Designing a minibinder against bacterial 3-dehydroquinate dehydratase

The target is bacterial 3-dehydroquinate dehydratase.

Target sequence: MKILVINGPNINFLGIREKGIYGTKDYNALVDMINDKAKELGVDVEVFQSNGEGPVIDRIQQAYLDKVDGIIINPGAYTHYSYAIRDALASVEDIPKIEVHISNVHKREEFRHVSVTAPSCTGQVVGLGLNGYLLAMEAIVNGL

Starting binder: QEIELPDADKSLIRLGKVKFMIPPADPDKDETVRLEPPNGIAYELHFEKGELVKVERKRSRRRR

Structure prediction before any mutation:
């Protein structure tokens, strides 16, 4: 079983910016947590990150072609207005796709109150910190 | 399906047709929140100082 984790724009700056929002852990700690959880679950995981909309779309399409067993995606700000990523996710309909957000985004700007990408996902985990990724991995492995 | 994200101070877990809204953890306490989806898998969410630090699956893994 293989799970793909896609992190969108600025997620790689975890621990550098907005430390009060994301805690004191950095992006390498997130990647280590994901890899350790994959070993615990007995699955393969790949963690991909890009700031670009196009590269995120390309990676989603490649996940379909590679027949990965699940996608976990934190689209960053693209969550709120990328219909292109929404369409890419929708084209991968035969596997679980879980949208993850580290923090509760409603306390921020008004445009952050909606997700246009979530309708193309089979699930969401919002506002549970870095362990939200691990919960999403559990959900994929144990079935939705 | 609605695309609204949760209100401030709440967390959301949506898995298939199952939805949990979780109130903010108390930053002055360590807490455990139990989630029991209808499919027999239970999860315990362990919070320390308001942060989720551990997720445990409570379904028995023993083969007995």
């Amino acid at each position: 079983m293989k799970i793909l984790v896609i992190n969108g724009p600025n997620i790689n700056f975890l621990g550098i910016r907005e430390k009060g929002i994301y805690g004191t852990k950095d992006y390498n700690a997130l990647v280590d947590m994901i890899n350790d959880k994959a070993k615990e679950l007995g699955v393969d995981v790949e963690v991909f990150q890009s700031n670009g909309e196009g590269p995120v779309i390309d990676r989603i399409q490649q996940a379909y072609l590679d027949k990965v067993d699940g996608i976990i995606i934190n689209p960053g700000a693209y969550t709120h207005y990328s219909y292109a990523i929404r369409d890419a996710l929708a084209s991968v309909e035969d596997i679980p796709k879980i949208e993850v957000h580290i923090s509760n985004v409603h306390k921020r700007e008004e445009f952050r109150h909606v997700s246009v990408t979530a309708p193309s996902c089979t699930g969401q985990v919002v506002g549970l910190g870095l362990n939200g990724y691990l919960l999403a991995m559990e959900a994929i492995v144990n079935g939705l | 399906q609605e695309i609204e994200l949760p209100d401030a101070d709440k967390s959301l877990i949506r898995l298939g047709k199952v939805k949990f809204m979780i109130p903010p953890a108390d930053p002055d306490k360590d807490e455990t929140v139990r989630l029991e989806p209808p499919n027999g898998i239970a999860y315990e969410l362990h919070f320390e100082k308001g942060e989720l630090v551990k997720v445990e699956r409570k379904r028995s893994r023993r083969r007995r």

Every structure and every change in binding described here comes from computation, not from experiment.

The first mutant, L5F with V55I, is predicted to improve binding. In a binder loop, Leu5 lies against the target's His113, Val114 and Ser115. The larger Phe5 keeps these neighbours and also reaches target residues including His101, Val105 and Val126. On a binder strand, Ile55 retains valine's contact with target Leu135 and adds Asn131 and Leu134. Both swaps plausibly bury more nonpolar surface, though their shares cannot be separated. This mutant becomes the running best.

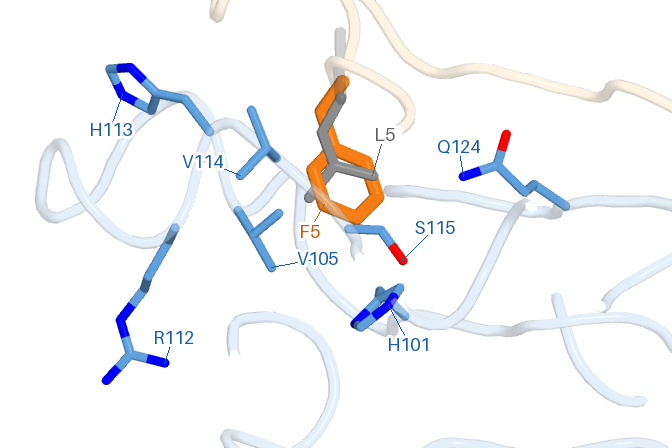
L5F near His101, Val105 and His113, with the old side chain gray, the new one orange and these target residues blue. In every panel, a dashed line is a polar contact in that particular model; the discussion ignores those that don't recur across predictions.

L15S with F47L is expected to be a much weaker binder. In the running best, Leu15 touches the target's Ile98, Ala139 and Leu144, while Phe47 covers target Leu128. The mutant cannot be placed reliably, so its contacts are unknown, but a small polar serine and a smaller side chain at 47 would probably cover these greasy surfaces poorly.

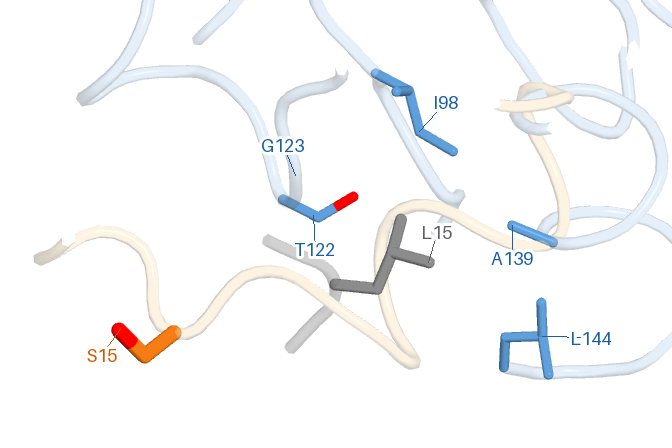
L15S, laid onto the earlier pose, beside target Ile98, Ala139 and Leu144.

Combining F47I and V53L is predicted to diminish binding. Ile47 only grazes target Leu128, which the phenylalanine ring covers, and the binder's Ile55 loses target Asn131. The backbone of Leu53 gains a hydrogen bond to that asparagine, but this and other new contacts apparently do not compensate. Neither swap is kept.

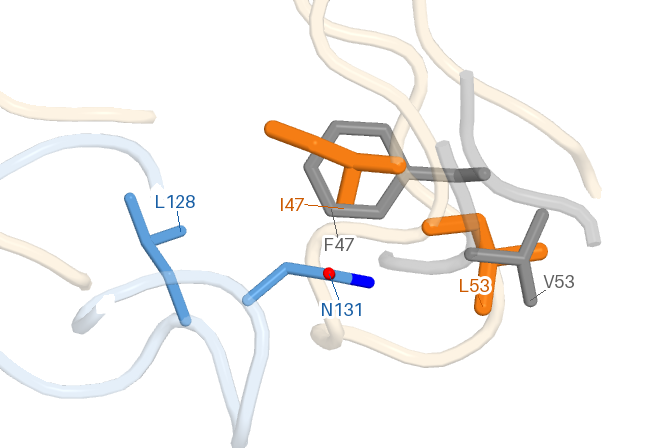
F47I and V53L with target Leu128 and Asn131.

The pair L12V and R14H is expected to hurt. The binder's Leu12 and Arg14 share a strand whose backbone hydrogen-bonds to target Val126 and Gln124, as neighbouring strands do in a sheet, and both side chains touch Gln124. The mutant's position is uncertain, so it is only an inference that shorter side chains support this pairing less well.

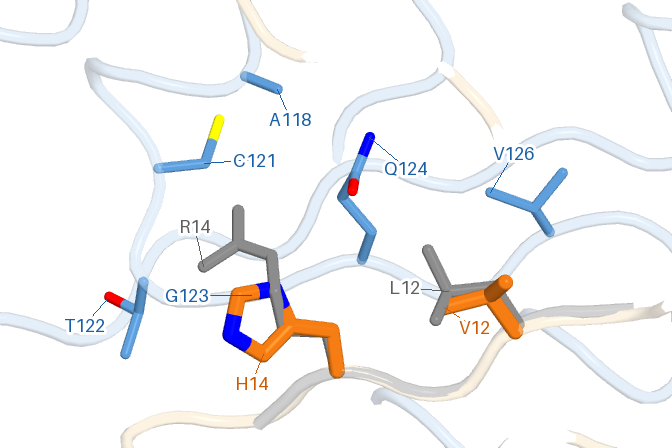
R14H and L12V beside target Ala118, Gln124 and Val126.

I3D together with R57V is predicted to boost binding greatly. Ile3 has a backbone hydrogen bond to target Ser115 and rests against Ala118 and Pro119, whereas Asp3 hardly engages the target. Arg57 forms a salt bridge with target Glu138 but also sits near the target's positive Lys37. Val57 still touches Glu138, and being neutral it may relieve that repulsion. Elsewhere, the binder's Arg14 and Asn39 gain hydrogen bonds to the target backbone at Cys121 and Gly143, respectively, while its first two residues let go. Both swaps are carried forward in the new running best.

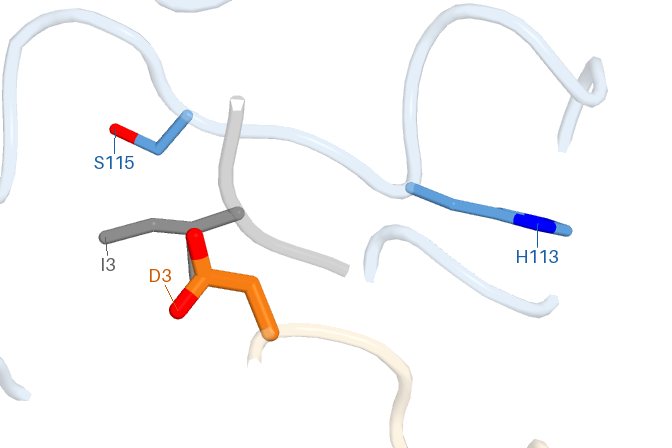
I3D near target His113 and Ser115, with the old binder laid onto the new pose.

With L15F and L52F, predicted binding is about the same. Phe15 extends leucine's contact with target Leu144 to Leu135 and Ala139, and Phe52 meets target Leu128 and Asn131 just as leucine does. Touching more residues does not necessarily make a better design, and the running best stands.

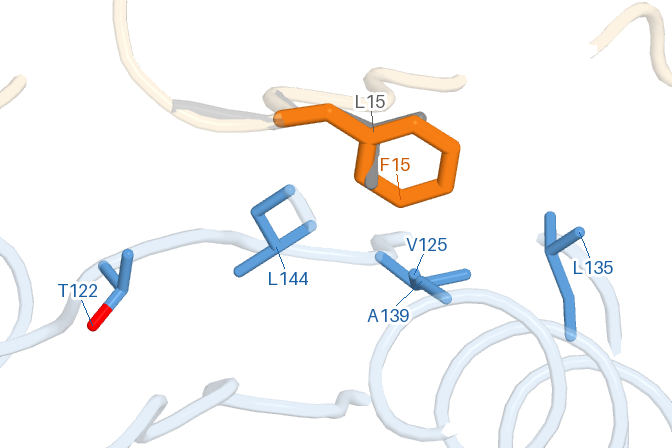
L15F among target Leu135, Ala139 and Leu144.

When L15F is paired with S11F, the mutant is predicted to bind more weakly. Phe15 makes the same contacts as in the previous mutant. Phe11 stays against target Gly127 and Leu128 but lacks the hydroxyl through which Ser11 bonds to the Gly127 backbone, and the salt bridge from binder Asp9 to target Lys107 also disappears. Since Phe15 is tolerated alongside L52F, losing the serine is the likelier cause.

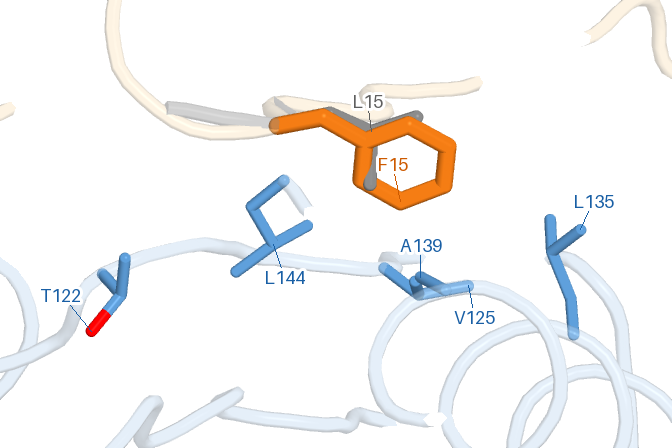
L15F with target Val125, Leu135, Ala139 and Leu144.

E2P with D3I is expected to make little difference. Pro2 meets target Val114 and Val116, where Glu2 has no lasting contact, and the restored Ile3 recovers its hold on target Ser115, Ala118 and Pro119. Neither swap is adopted. That isoleucine can return at no evident cost hints that the earlier large gain owes more to R57V, although the proline clouds the comparison.

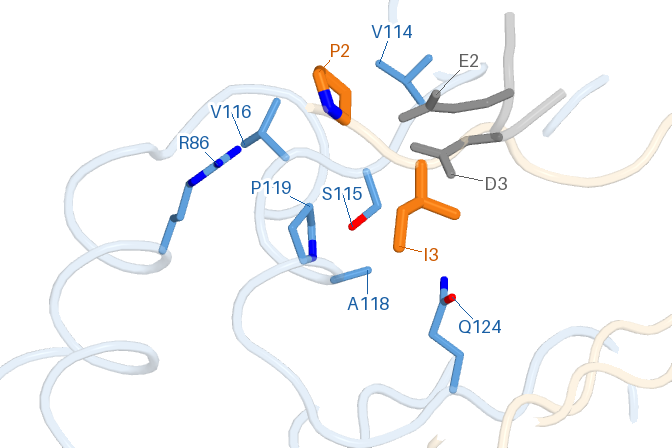
D3I and E2P near target Val114, Ser115, Val116 and Pro119.

A8V and L12K together are predicted to impair binding severely, and no dependable model of the complex emerges. In the running best, the backbone of Ala8 bonds to target Asn104, and Leu12 lies across target Gln124 and Val126. A lysine charge may be unwelcome against that valine, or a branched residue at position 8 may distort the binder's loop.

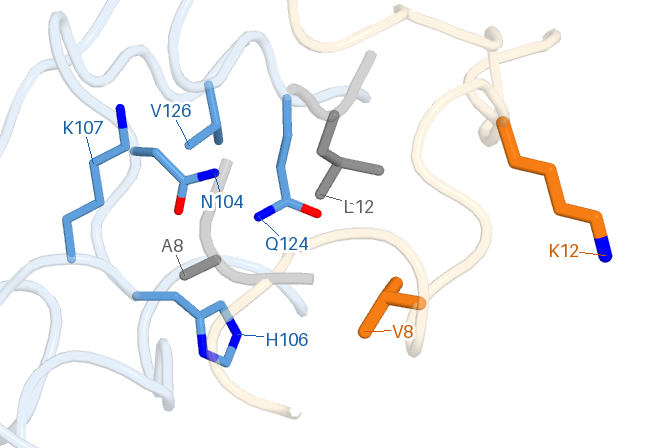
L12K and A8V, laid onto the earlier pose, near target Asn104, Gln124 and Val126.

The mutant carrying D3I and E4P is predicted to bind about as tightly as the running best, which stays in place. Ile3 again reaches target Ser115, Ala118 and Pro119, while Pro4, like the glutamate it replaces, only brushes the target near His113. Once more, attaching the binder's N-terminal end more closely brings no clear benefit.

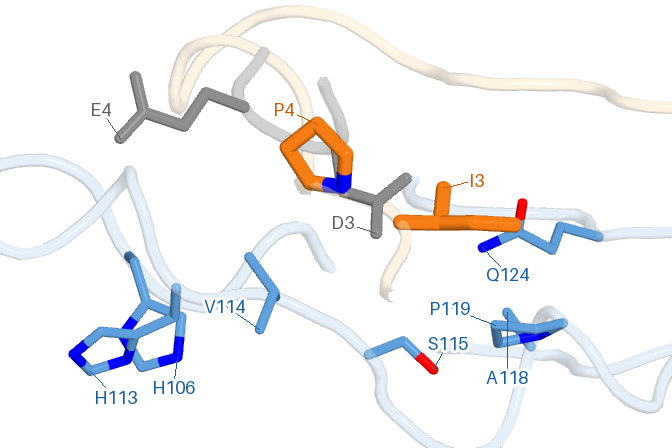
D3I and E4P beside target His113, Ser115, Ala118 and Pro119.

D9S with R14Y is expected to hurt badly. Ser9 gives up the salt bridge that aspartate makes with target Lys107. Tyr14 preserves the backbone pairing with target Gln124, but loses arginine's side-chain hydrogen bonds to Gln124 and to the target backbone at Ala118 and Cys121. Arginine carries several donors at the end of a flexible chain, an arrangement that suits backbone carbonyls and that tyrosine cannot copy. Either swap could contribute to the drop.

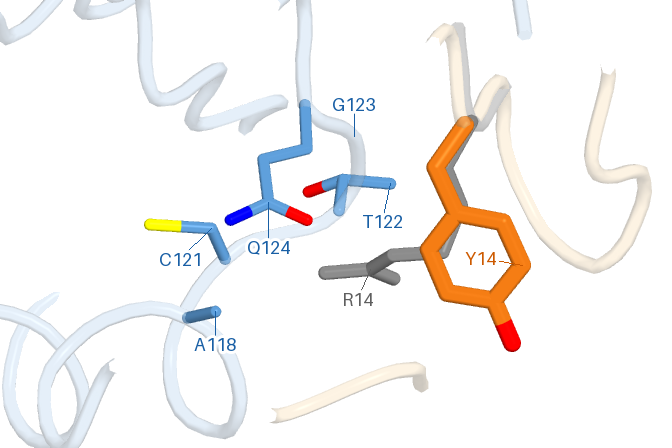
R14Y with target Ala118, Cys121 and Gln124.

Y43E plus F47Y is expected to be a far weaker binder, with no trustworthy placement on the target. Tyr43 normally lies against target Leu135 and Glu138, so a glutamate there would probably bring two negative charges together. Tyr47 would add a hydroxyl where phenylalanine meets the target's nonpolar Leu128, which may also be costly.

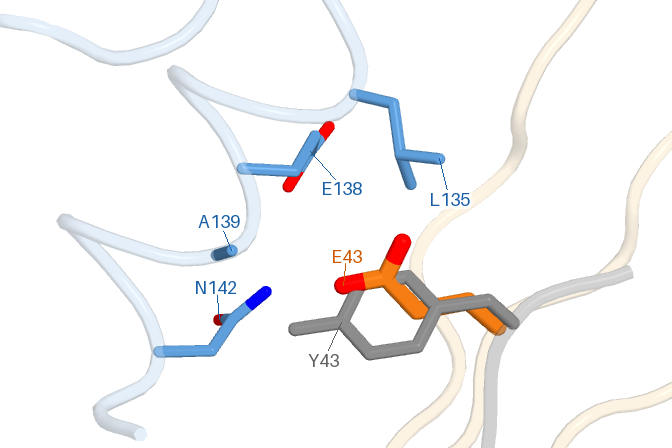
Y43E, laid onto the earlier pose, near target Leu135 and Glu138.

Making F47L and L52I together is predicted to diminish binding sharply. The binder's Phe47 and Leu52 both press against target Leu128, and Leu52 also contacts target Asn131. The new contacts cannot be modelled with confidence. Both replacements are still hydrophobic, which suggests that this patch depends on side-chain size and shape as well.

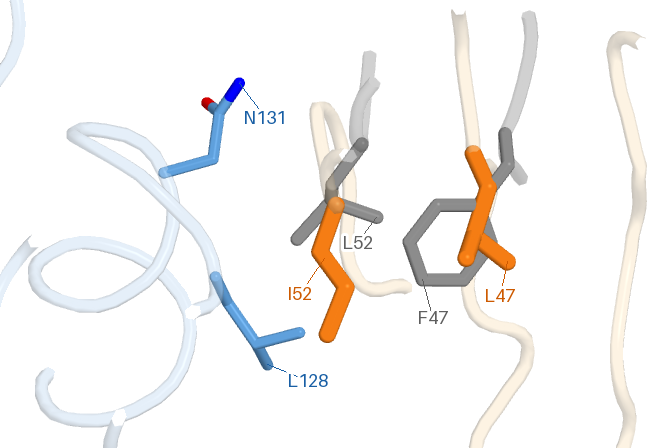
L52I and F47L, laid onto the earlier pose, beside target Leu128 and Asn131.

The K10G and R14M mutant is predicted to bind much more weakly. Gly10 loses the backbone hydrogen bond that Lys10 makes to target Asn104, perhaps because glycine loosens the loop. Met14 stays paired with target Gln124 through its backbone, but its side chain has no donors to replace arginine's bonds to target Ala118, Cys121 and Gln124. The same bonds go missing with tyrosine at this position.

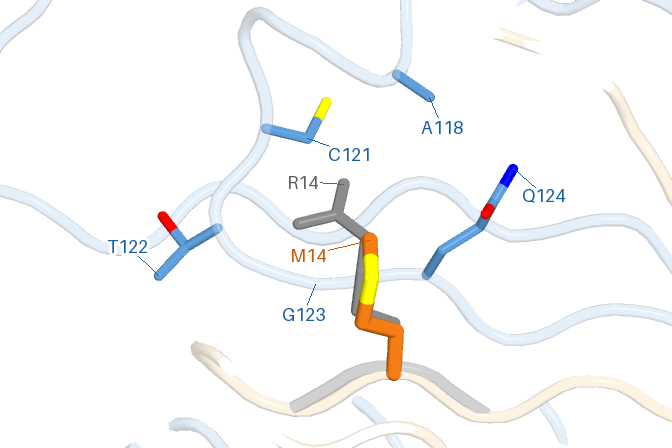
R14M near target Ala118, Cys121 and Gln124.

D7Q with A8N is expected to leave binding essentially unchanged and is not kept. Gln7 loses aspartate's faint contact with target Asn104, and Asn8 lacks alanine's backbone bond to it. The salt bridge between binder Asp9 and target Lys107 goes too. That bridge therefore seems dispensable, which points toward R14Y as the more damaging partner of D9S.

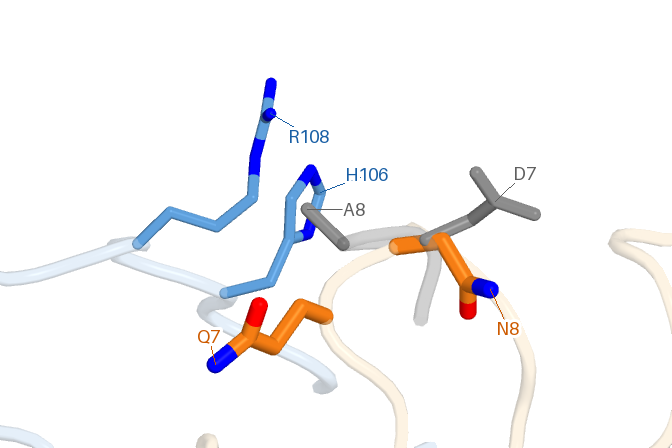
D7Q and A8N near target His106 and Arg108, with the old binder laid onto the new pose.

S11L combined with R14L is predicted to impair binding greatly. Leu11 touches target Asn104 and Gly127 but cannot make serine's hydrogen bond to the Gly127 backbone. Leu14 keeps arginine's packing against target Gly123 and Gln124 without any of its side-chain hydrogen bonds. Packing alone seems a poor substitute for polar contacts along this strand.

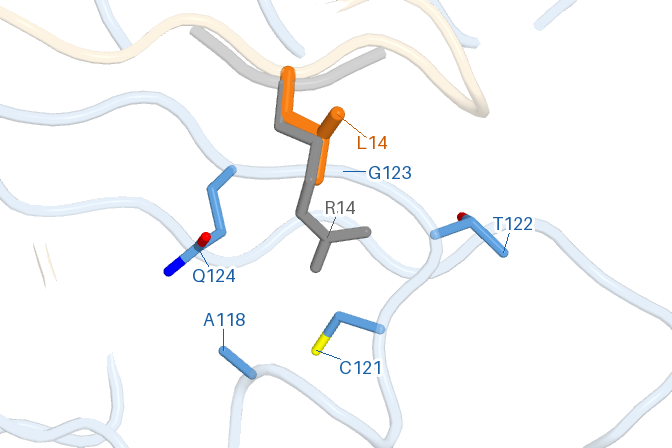
R14L beside target Ala118, Cys121, Gly123 and Gln124.

For G16Y with V57H, the prediction is much weaker binding. Gly16, just past the binder's first strand, makes a backbone-to-backbone hydrogen bond with target Thr122. Tyr16 abandons it, bonding to the backbone of target Ala139 and touching Gly143 and Leu144. His57 replaces valine's packing against target Glu138 with a hydrogen bond. Glycine may permit a backbone shape that completes the strand pairing, though histidine could share the blame.

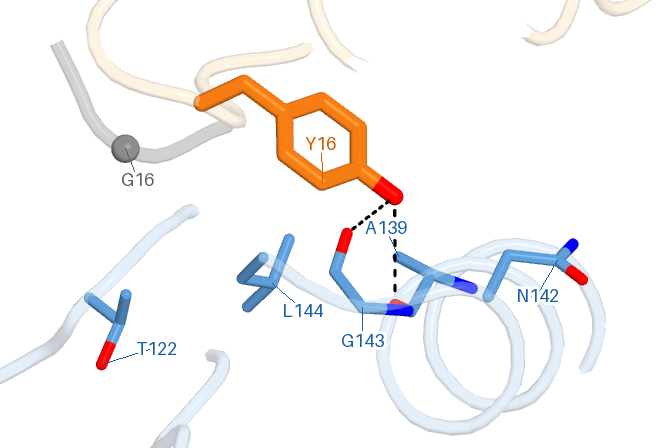
G16Y among target Thr122, Ala139, Gly143 and Leu144.

L45P and V53Q together are expected to hurt a great deal, and the mutant has no reliable bound position. Leu45 sits in a binder strand and contacts target Leu135, whereas Val53 only skims target Asn131. Proline lacks a backbone NH and fits poorly within strands, so damage to the binder's own sheet is a reasonable guess.

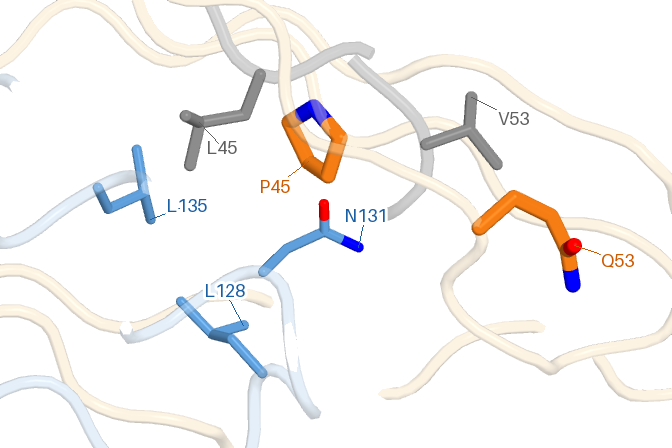
L45P and V53Q with target Leu128, Asn131 and Leu135.

The best design overall carries I3D, L5F, V55I and R57V. It is predicted to bind far more tightly than the starting binder, and its interface is modelled with confidence.

Final binder: QEDEFPDADKSLIRLGKVKFMIPPADPDKDETVRLEPPNGIAYELHFEKGELVKIEVKRSRRRR

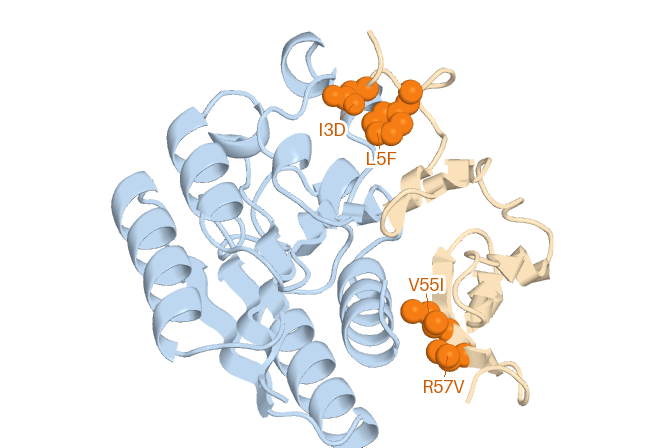
The whole final complex, with the target pale blue, the binder pale orange and the side chains that differ from the start as orange spheres.

The predictions favor a binder that pairs its residues 11 to 16 with the target segment from Thr122 to Gly127. This stretch does best with a small hydrogen-bonding serine at 11, leucine at 12, arginine at 14 to reach the target backbone, a sizeable hydrophobic residue at 15 and glycine at 16. Every mutant replacing Arg14 fares worse, although, as everywhere here, swaps come in pairs and individual roles are inferred.

Around that strand, the predictions favor well-fitted nonpolar side chains: binder Phe5 against target Val105 and Val126, binder Phe47 and Leu52 over target Leu128, and binder Tyr43, Leu45 and Ile55 around target Leu135. A small neutral residue appears to suit binder position 57, while positions 2 to 4 and 7 seem tolerant. The changes to avoid are those that strip the strand's hydrogen bonds, replace Phe47, put charged or polar groups on the hydrophobic patches, bring like charges together or introduce proline into the binder's sheet.